Target, a putative pterin-4-alpha-carbinolamine dehydratase from Sphingomonadaceae: MVAQLNDAERKAVLARLSDWQYDADRDAISRSFKFSDFTEAFAFMTRVALHAEKADHHPEWFNVYNRVDIVLTTHDAGENGGLSQRDIDLAQIIERCA

Starting binder, a nanobody: QVQLQESGGGLVQPGGSLRLSCAASGTVFSPFVLGWYRQAPGKERELVASIFRDGSTKYAESVEGRFTISRDNVKNTLYLQMNSLKPEDTAMYYCRDVVADSWGQGTQVTVSS

Predicted starting complex, target first:
């Protein structure tokens, strides 16, 4: 079990991750990334995948051609799942990989 | 680029029905969450209905029981069935792919006696 962010913590971290959208229904953050072609999108996903595996925390994601859509939430945070520090840490890693 | 285009709006009498469609072209809808929003003159845009990856749905209280959101993954199309329309449903209706951060240009729905 990991801790779900409370309202104050969530507000603070979302201010630092201003390019991510917040979804209150899932208590999740999301972002869409576009690249010049499929090869660049796949390279980005590969870099993210290696970091995600090391962190033992993985995104929900979708790729079509040069677009990668990413959703971050933690299914065992709190009672019904929600946003945790693991999502915030991975979001910061993802931004460095882009 | 995702291009979203709404259709099916128009003028209808109170108690009538309309079906809105939103087609995505250039790519496909993301699998996560799609929604319909509306904006009446002088008001903020509000969420009307959402459909999630698992097929579950959520509705604004003002439309629950009257509106139904659905999607057709083969046609890459999002729908909003609007029944028992009221004058307060008058608005520009927009579809959105939330995770792809894409909006359509809107279709006008006018409910008047």
């Amino acid at each position: 079990m990991v801790a779900q962010l409370n309202d104050a913590e969530r507000k603070a971290v979302l201010a630092r991750l201003s390019d991510w959208q917040y979804d209150a229904d899932r208590d999740a953050i999301s972002r869409s990334f576009k690249f010049s072609d499929f090869t660049e999108a796949f390279a980005f996903m590969t870099r993210v995948a290696l970091h995600a595996e090391k962190a033992d925390h993985h995104p929900e994601w979708f790729n079509v051609y040069n677009r990668v859509d990413i959703v971050l939430t933690t299914h065992d945070a709190g009672e019904n799942g929600g946003l945790s520090q693991r999502d915030i840490d991975l979001a910061q890693i993802i931004e460095r990989c882009a | 680029q995702v291009q979203l285009q709404e259709s099916g709006g128009g003028l209808v009498q109170p108690g009538g029905s309309l079906r809105l469609s939103c087609a995505a072209s250039g790519t496909v809808f993301s699998p996560f969450v799609l929604g319909w929003y509306r904006q009446a003159p002088g008001k903020e845009r509000e969420l009307v209905a959402s459909i999630f990856r698992d097929g579950s749905t959520k509705y604004a209280e003002s439309v629950e029981g009257r509106f139904t959101i659905s999607r057709d993954n083969v046609k890459n199309t999002l729908y909003l069935q609007m029944n028992s329309l009221k004058p307060e449903d008058t608005a520009m209706y927009y579809c959105r792919d939330v995770v792809a951060d894409s909006w359509g240009q809107g279709t006008q729905v006018t409910v008047s006696s």

The site is a face of the target made mostly of β-strands, with a short adjoining loop. Hydrophobic Trp61, Phe62 and Val71 lie among polar and charged residues such as Gln21, Asp25, Glu60, Arg67 and Asp69, and all three nanobody CDR loops make contact. Numbering is sequential along each chain, not by an antibody scheme.

However plausible they look, all structures and binding effects here are computed, not measured. Each variant is made from the reference, the best design up to that point, and compared with it.

## Variant 1: V99F

Binder Val99, in CDR3, rests against target Ser30, Asp69 and Val71. With phenylalanine there, predicted affinity decreases sharply. No reliable bound arrangement emerges, perhaps because the ring is too large for the space against the strands. Valine stays.

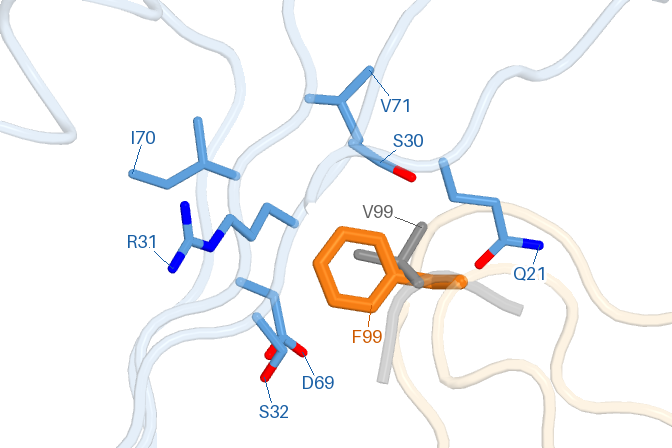
V99F near target Ser30, Asp69 and Val71, with the old side chain gray, the new one orange and target residues blue. Only one of the repeated predictions is pictured each time, with dashes for its possible hydrogen bonds; the discussion ignores those that don't recur across predictions.

## Variant 2: R53L+D101N

Binder Arg53 in CDR2 grazes target Glu60, while Asp101 in CDR3 lies against target Gln21. The pair leaves predicted affinity about unchanged and is not kept. Leu53 makes no lasting contact, and Asn101 still meets Gln21. Binder Ser30 gains a hydrogen bond to target Asp69, while Val99 loses target Val71. Neither charge seems essential here.

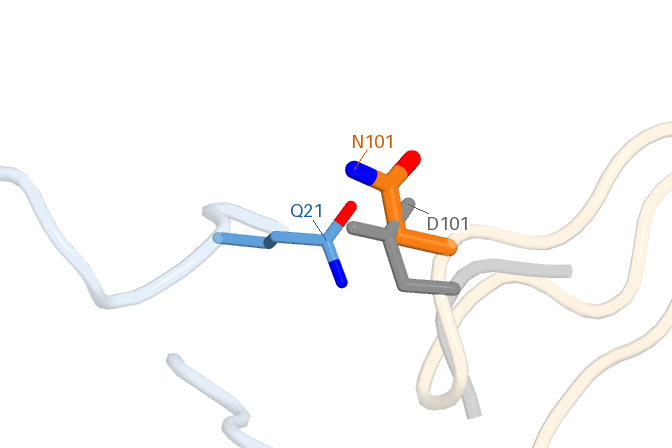
D101N beside target Gln21.

## Variant 3: F32Y

Binder Phe32, in CDR1, nestles against target Glu60, Trp61, Phe62 and Val71. Tyrosine adds one hydroxyl to its ring. This variant is predicted to bind far more weakly, and its placement is uncertain. The largely hydrophobic patch may offer the hydroxyl neither room nor a partner.

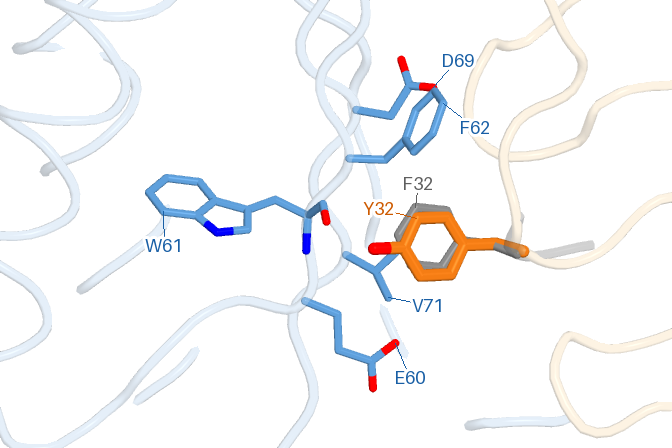
F32Y with target Glu60, Trp61, Phe62, Asp69 and Val71.

## Variant 4: S30Y

Binder Ser30, also in CDR1, only brushes target Phe62, Arg67 and Asp69. Tyrosine here is expected to hurt greatly, and the model finds no convincing complex. Light contact need not mean free space: a large ring may crowd these neighbors.

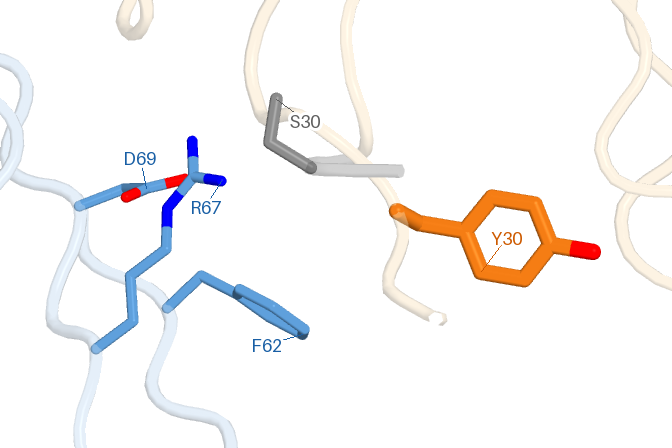
S30Y with target Phe62, Arg67 and Asp69.

## Variant 5: P31L+R96Y

Binder Pro31 in CDR1 leans on target Phe62, and Arg96 in CDR3 hydrogen-bonds to target Gln21. Together the replacements are expected to reduce affinity severely, leaving no dependable binding geometry. Losing proline could loosen the loop and losing arginine could cost a polar contact, but their effects cannot be separated.

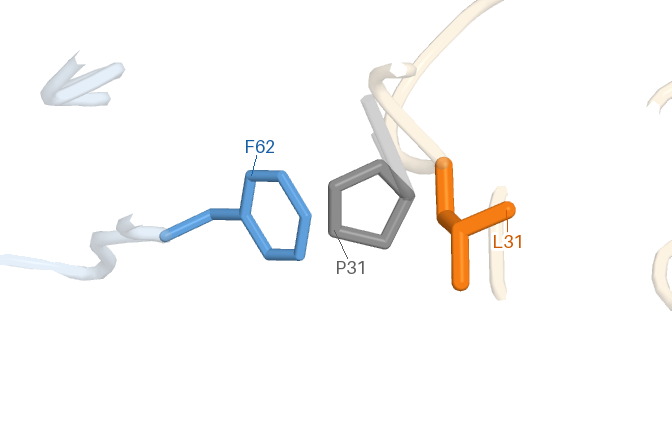
P31L, overlaid on the reference pose, beside target Phe62.

## Variant 6: V28A

Binder Val28 in CDR1 sits against target Phe62, and its backbone hydrogen-bonds to target Arg67. Predicted affinity decreases when it is trimmed to alanine. Ala28 merely skims Arg67, and both earlier interactions are gone. Valine's branches probably cover the aromatic ring and help hold the backbone in position.

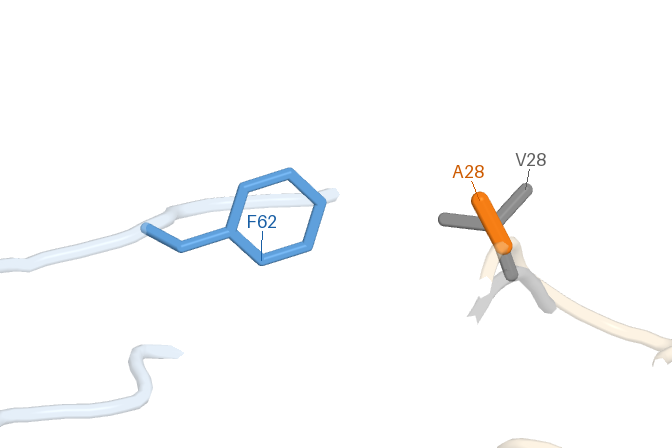
V28A beside target Phe62.

## Variant 7: V98E

Binder Val98, in CDR3, hydrogen-bonds through its backbone to target Gln21. The glutamate variant is predicted to bind much more weakly and settles into no clear position. Glutamate could make the same backbone bond, so that contact does not explain the result. Repulsion from the site's acidic residues is one possibility.

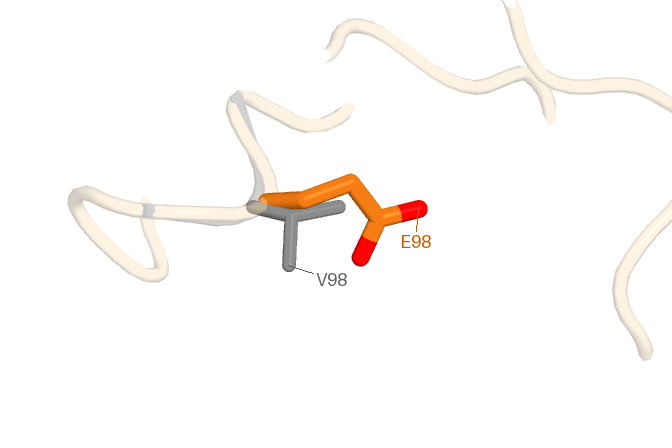
V98E, overlaid on the reference pose, with no target residue near enough to draw.

## Variant 8: R96N

Binder Arg96, the hydrogen-bond partner of target Gln21, is now replaced alone. Asparagine is expected to hurt badly, and the complex cannot be modelled with confidence. Though polar, it lacks arginine's reach and positive charge, either of which may matter for the interface or for supporting CDR3.

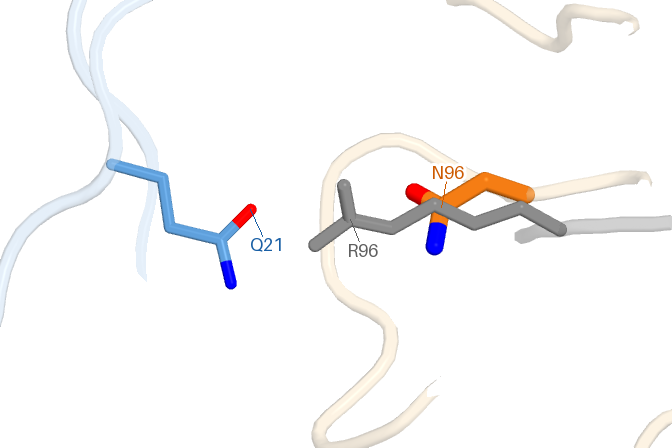
R96N beside target Gln21.

## Variant 9: S30V

Valine is a modest enlargement of binder Ser30, which lightly touches target Phe62, Arg67 and Asp69. Predicted affinity decreases steeply, with no trustworthy pose. Since both valine and tyrosine fare poorly, the position may need a very small side chain, perhaps one with a hydroxyl close to Asp69.

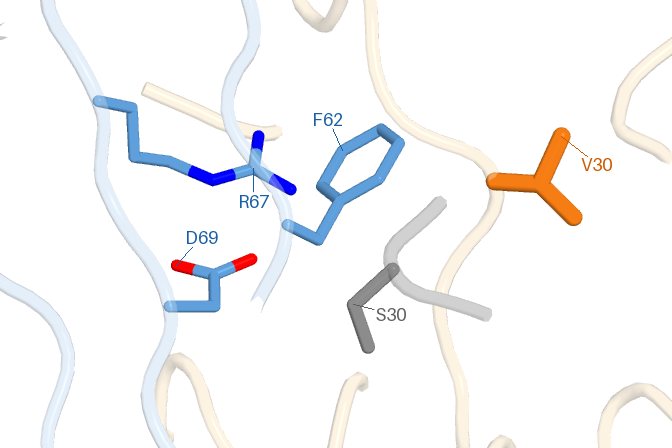
S30V, overlaid on the reference pose, with target Phe62, Arg67 and Asp69.

## Variant 10: P31I+F32L

Binder Pro31 and Phe32 both contact target Phe62, and Phe32 also reaches target Glu60, Trp61 and Val71. Making both aliphatic is expected to reduce affinity greatly, and the binding mode is unresolved. Hydrophobic character alone seems insufficient, though the cause could be the lost proline, the lost aromatic ring or both.

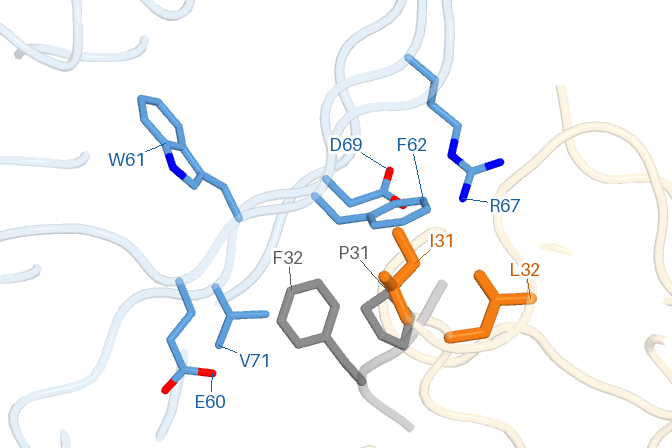
P31I+F32L, overlaid on the reference pose, with target Glu60, Trp61, Phe62, Arg67, Asp69 and Val71.

## Variant 11: S30W

Tryptophan takes the place of binder Ser30, at the edge of target Phe62, Arg67 and Asp69. The variant is predicted to bind far more weakly and has no credible placement. Any stacking the indole might offer is apparently outweighed, consistent with little room at this position.

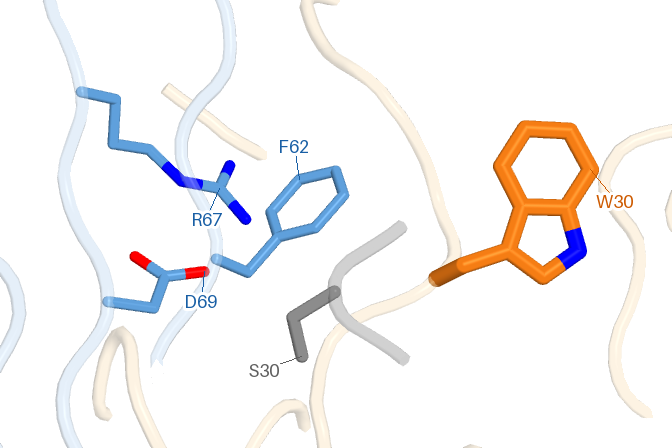
S30W with target Phe62, Arg67 and Asp69.

## Variant 12: F32E

Glutamate replaces the binder Phe32 ring that covers target Glu60, Trp61, Phe62 and Val71. This is expected to hurt severely, and no well-defined complex results. A carboxylate is costly to bury against hydrophobic residues, and target Glu60 and Asp69 would probably repel it.

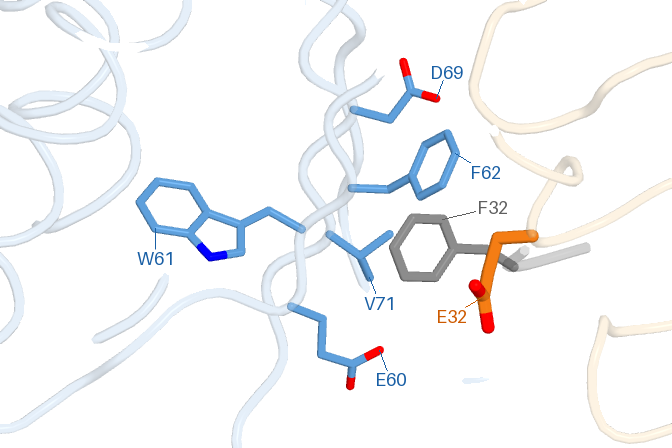
F32E, overlaid on the reference pose, with target Glu60, Trp61, Phe62, Asp69 and Val71.

## Variant 13: V99A

Binder Val99, against target Ser30, Asp69 and Val71, is shortened to alanine. Predicted affinity stays roughly level, so the reference stands. Ala99 keeps only faint contact with those residues and with target Arg31 and Ser32, and binder Val98 loses its backbone bond to target Gln21. The position seems to tolerate shrinking far better than enlargement.

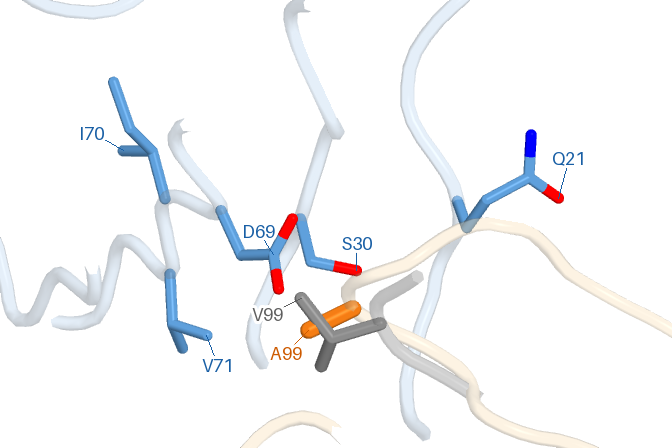
V99A with target Gln21, Ser30, Asp69, Ile70 and Val71.

## Variant 14: A100L

Binder Ala100, in CDR3, just reaches target Ser32, Arg67 and Asp69. Leucine is expected to enhance affinity, and this variant becomes the reference.

Leu100 lies against Arg67, whose long side chain offers nonpolar surface as well as charge. That added contact is the likely benefit. Nearby, binder Asp101 gains a hydrogen bond to target Gln21, Arg96 and Val98 lose theirs, and Val99 loses target Val71. Arg96's bond alone is thus unlikely to explain variant 8.

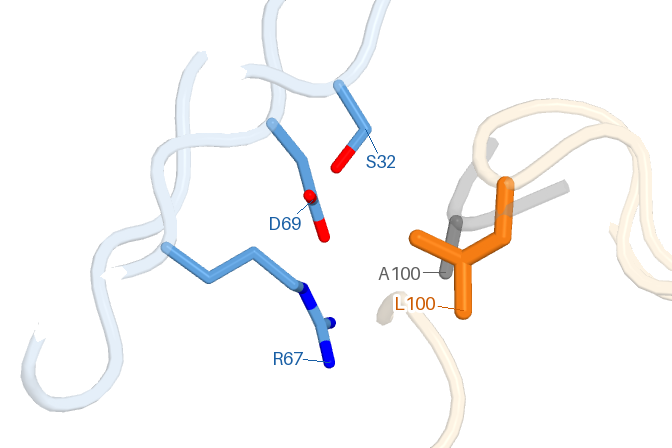
A100L with target Ser32, Arg67 and Asp69.

## Variant 15: R53L+D101Q

In this reference, binder Arg53 brushes target Trp61, while Asp101 both lies against target Gln21 and hydrogen-bonds to it. With the two replacements, predicted affinity decreases, and they are dropped.

Leu53 has no consistent partner, Gln101 keeps both interactions with Gln21, and binder Ser30 gains a bond to target Asp69. These contacts do not account for the loss. Variant 2 casts some suspicion on glutamine, but its reference was different.

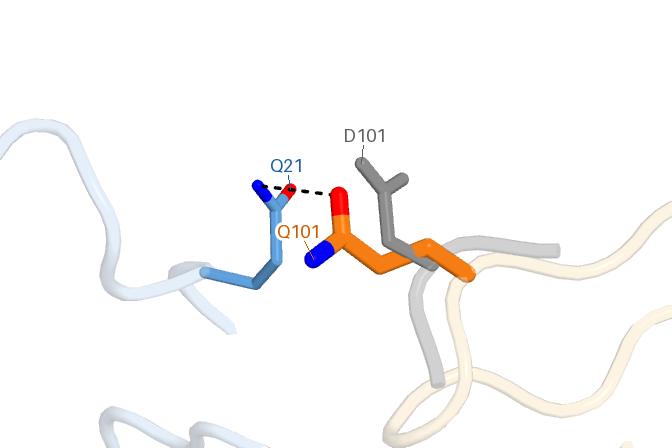
D101Q beside target Gln21.

## Variant 16: F32V

Binder Phe32 now contacts target Asp69 as well as Glu60, Trp61, Phe62 and Val71. Valine is expected to reduce affinity drastically, with no reliable docking geometry. It is probably too short to span the patch. Taken with tyrosine and glutamate, this suggests a need for both phenylalanine's shape and its nonpolar character.

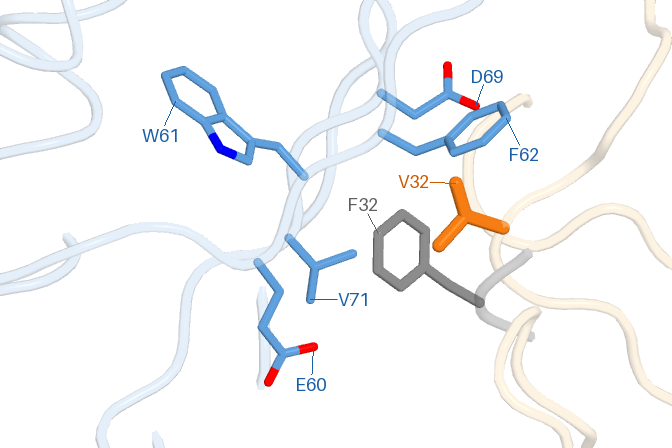
F32V with target Glu60, Trp61, Phe62, Asp69 and Val71.

## Variant 17: F52Y

Binder Phe52, in CDR2, rests on Asp25 in the target's loop. The tyrosine variant is predicted to bind more tightly and is carried forward as the reference.

Tyr52 hydrogen-bonds to target Asp23 and Asp25 and lies against Asp23 and Arg26. Binder Ser30 also gains a bond to target Asp69, and Arg96 recovers its bond to target Gln21. The same added hydroxyl that fares poorly at binder position 32 probably helps here because carboxylates are placed to accept its hydrogen bond.

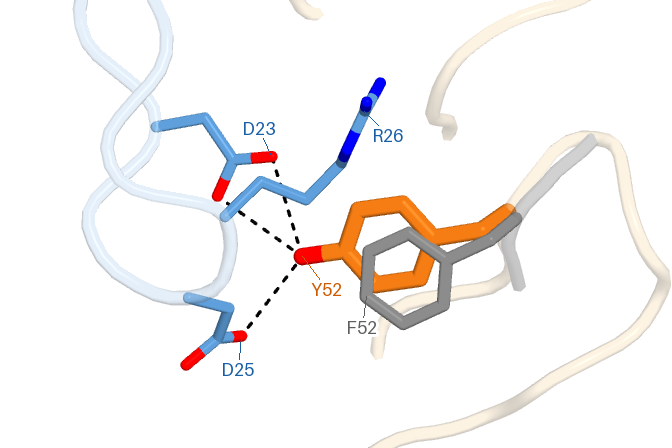
F52Y with target Asp23, Asp25 and Arg26.

## Variant 18: V98M+L100Q

In CDR3, binder Val98 now only skims target Gln21 and Ser30, while Leu100 rests on target Arg67. Predicted affinity increases with this pair, which joins Tyr52 in the new reference.

Met98 reaches target Asp23, and Gln100 keeps the contact with Arg67. Methionine offers length without the charge of the glutamate tried earlier, and glutamine may suit polar surroundings while still covering the arginine. Neither is tested alone, so the gain belongs to the pair.

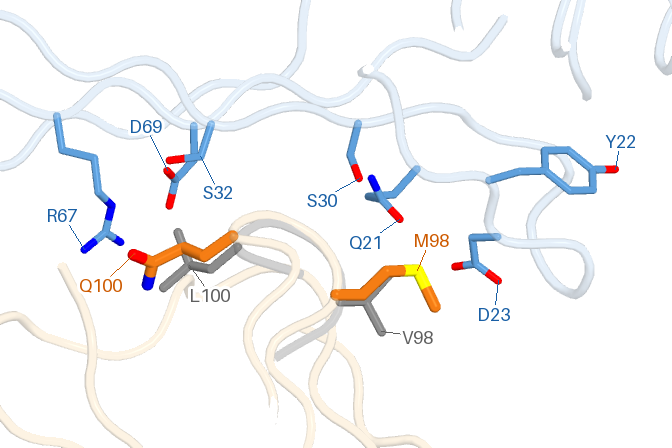
V98M+L100Q with target Gln21, Asp23, Ser30, Ser32, Arg67 and Asp69.

## Variant 19: V99R

Binder Val99 contacts target Ser30 and Asp69 and now shares a backbone-to-backbone hydrogen bond with target Ser32. Arginine is expected to hurt greatly, leaving the complex poorly defined. Although it could in principle pair with Asp69, its bulk, like phenylalanine's, probably keeps CDR3 from lying close to the strands.

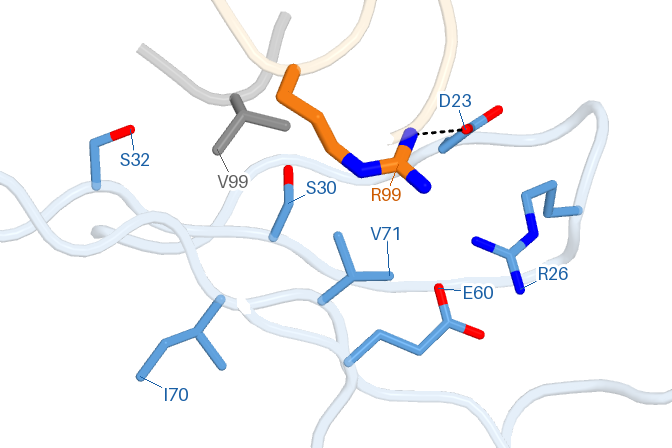
V99R with target Asp23, Arg26, Ser30, Ser32, Glu60, Ile70 and Val71.

## What the target wants

The best design is variant 18, which differs from the start by F52Y+V98M+A100Q. Its interface is modelled with confidence, and it is predicted to bind far more tightly than the starting nanobody.

Final sequence: QVQLQESGGGLVQPGGSLRLSCAASGTVFSPFVLGWYRQAPGKERELVASIYRDGSTKYAESVEGRFTISRDNVKNTLYLQMNSLKPEDTAMYYCRDMVQDSWGQGTQVTVSS

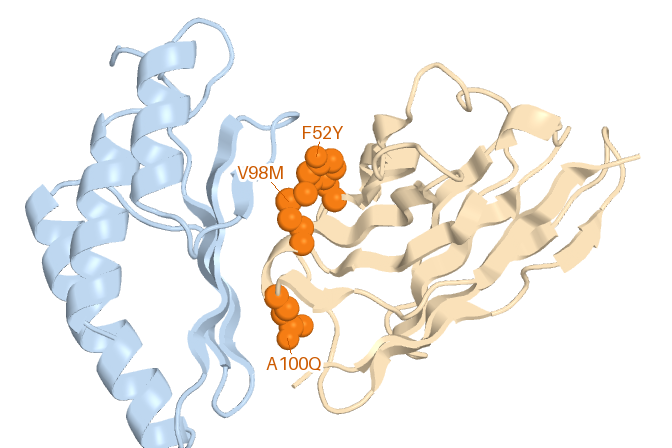
The whole final complex, with the target pale blue, the binder pale orange and side chains that differ from the start as orange spheres.

In CDR1, the predictions favor keeping Phe32 on the patch around target Trp61, Phe62 and Val71, with Val28 and Pro31 also covering Phe62, although proline is never replaced alone. Binder Ser30 is best left small, bonded to target Asp69, and Thr27, which is never varied, bonds to target Arg67.

In CDR2, they favor tyrosine at position 52, where a ring with a hydrogen-bond donor meets target Asp23 and Arg26. In CDR3, they favor Arg96 and Asp101 around target Gln21, a small residue at 99 against the strands, and longer uncharged side chains at 98 and 100, reaching target Asp23 and Arg67.

The binder changes they argue against are enlarging positions 30 or 99, shrinking 28, putting asparagine at 96 or glutamate at 98, and giving up the plain phenyl ring at 32.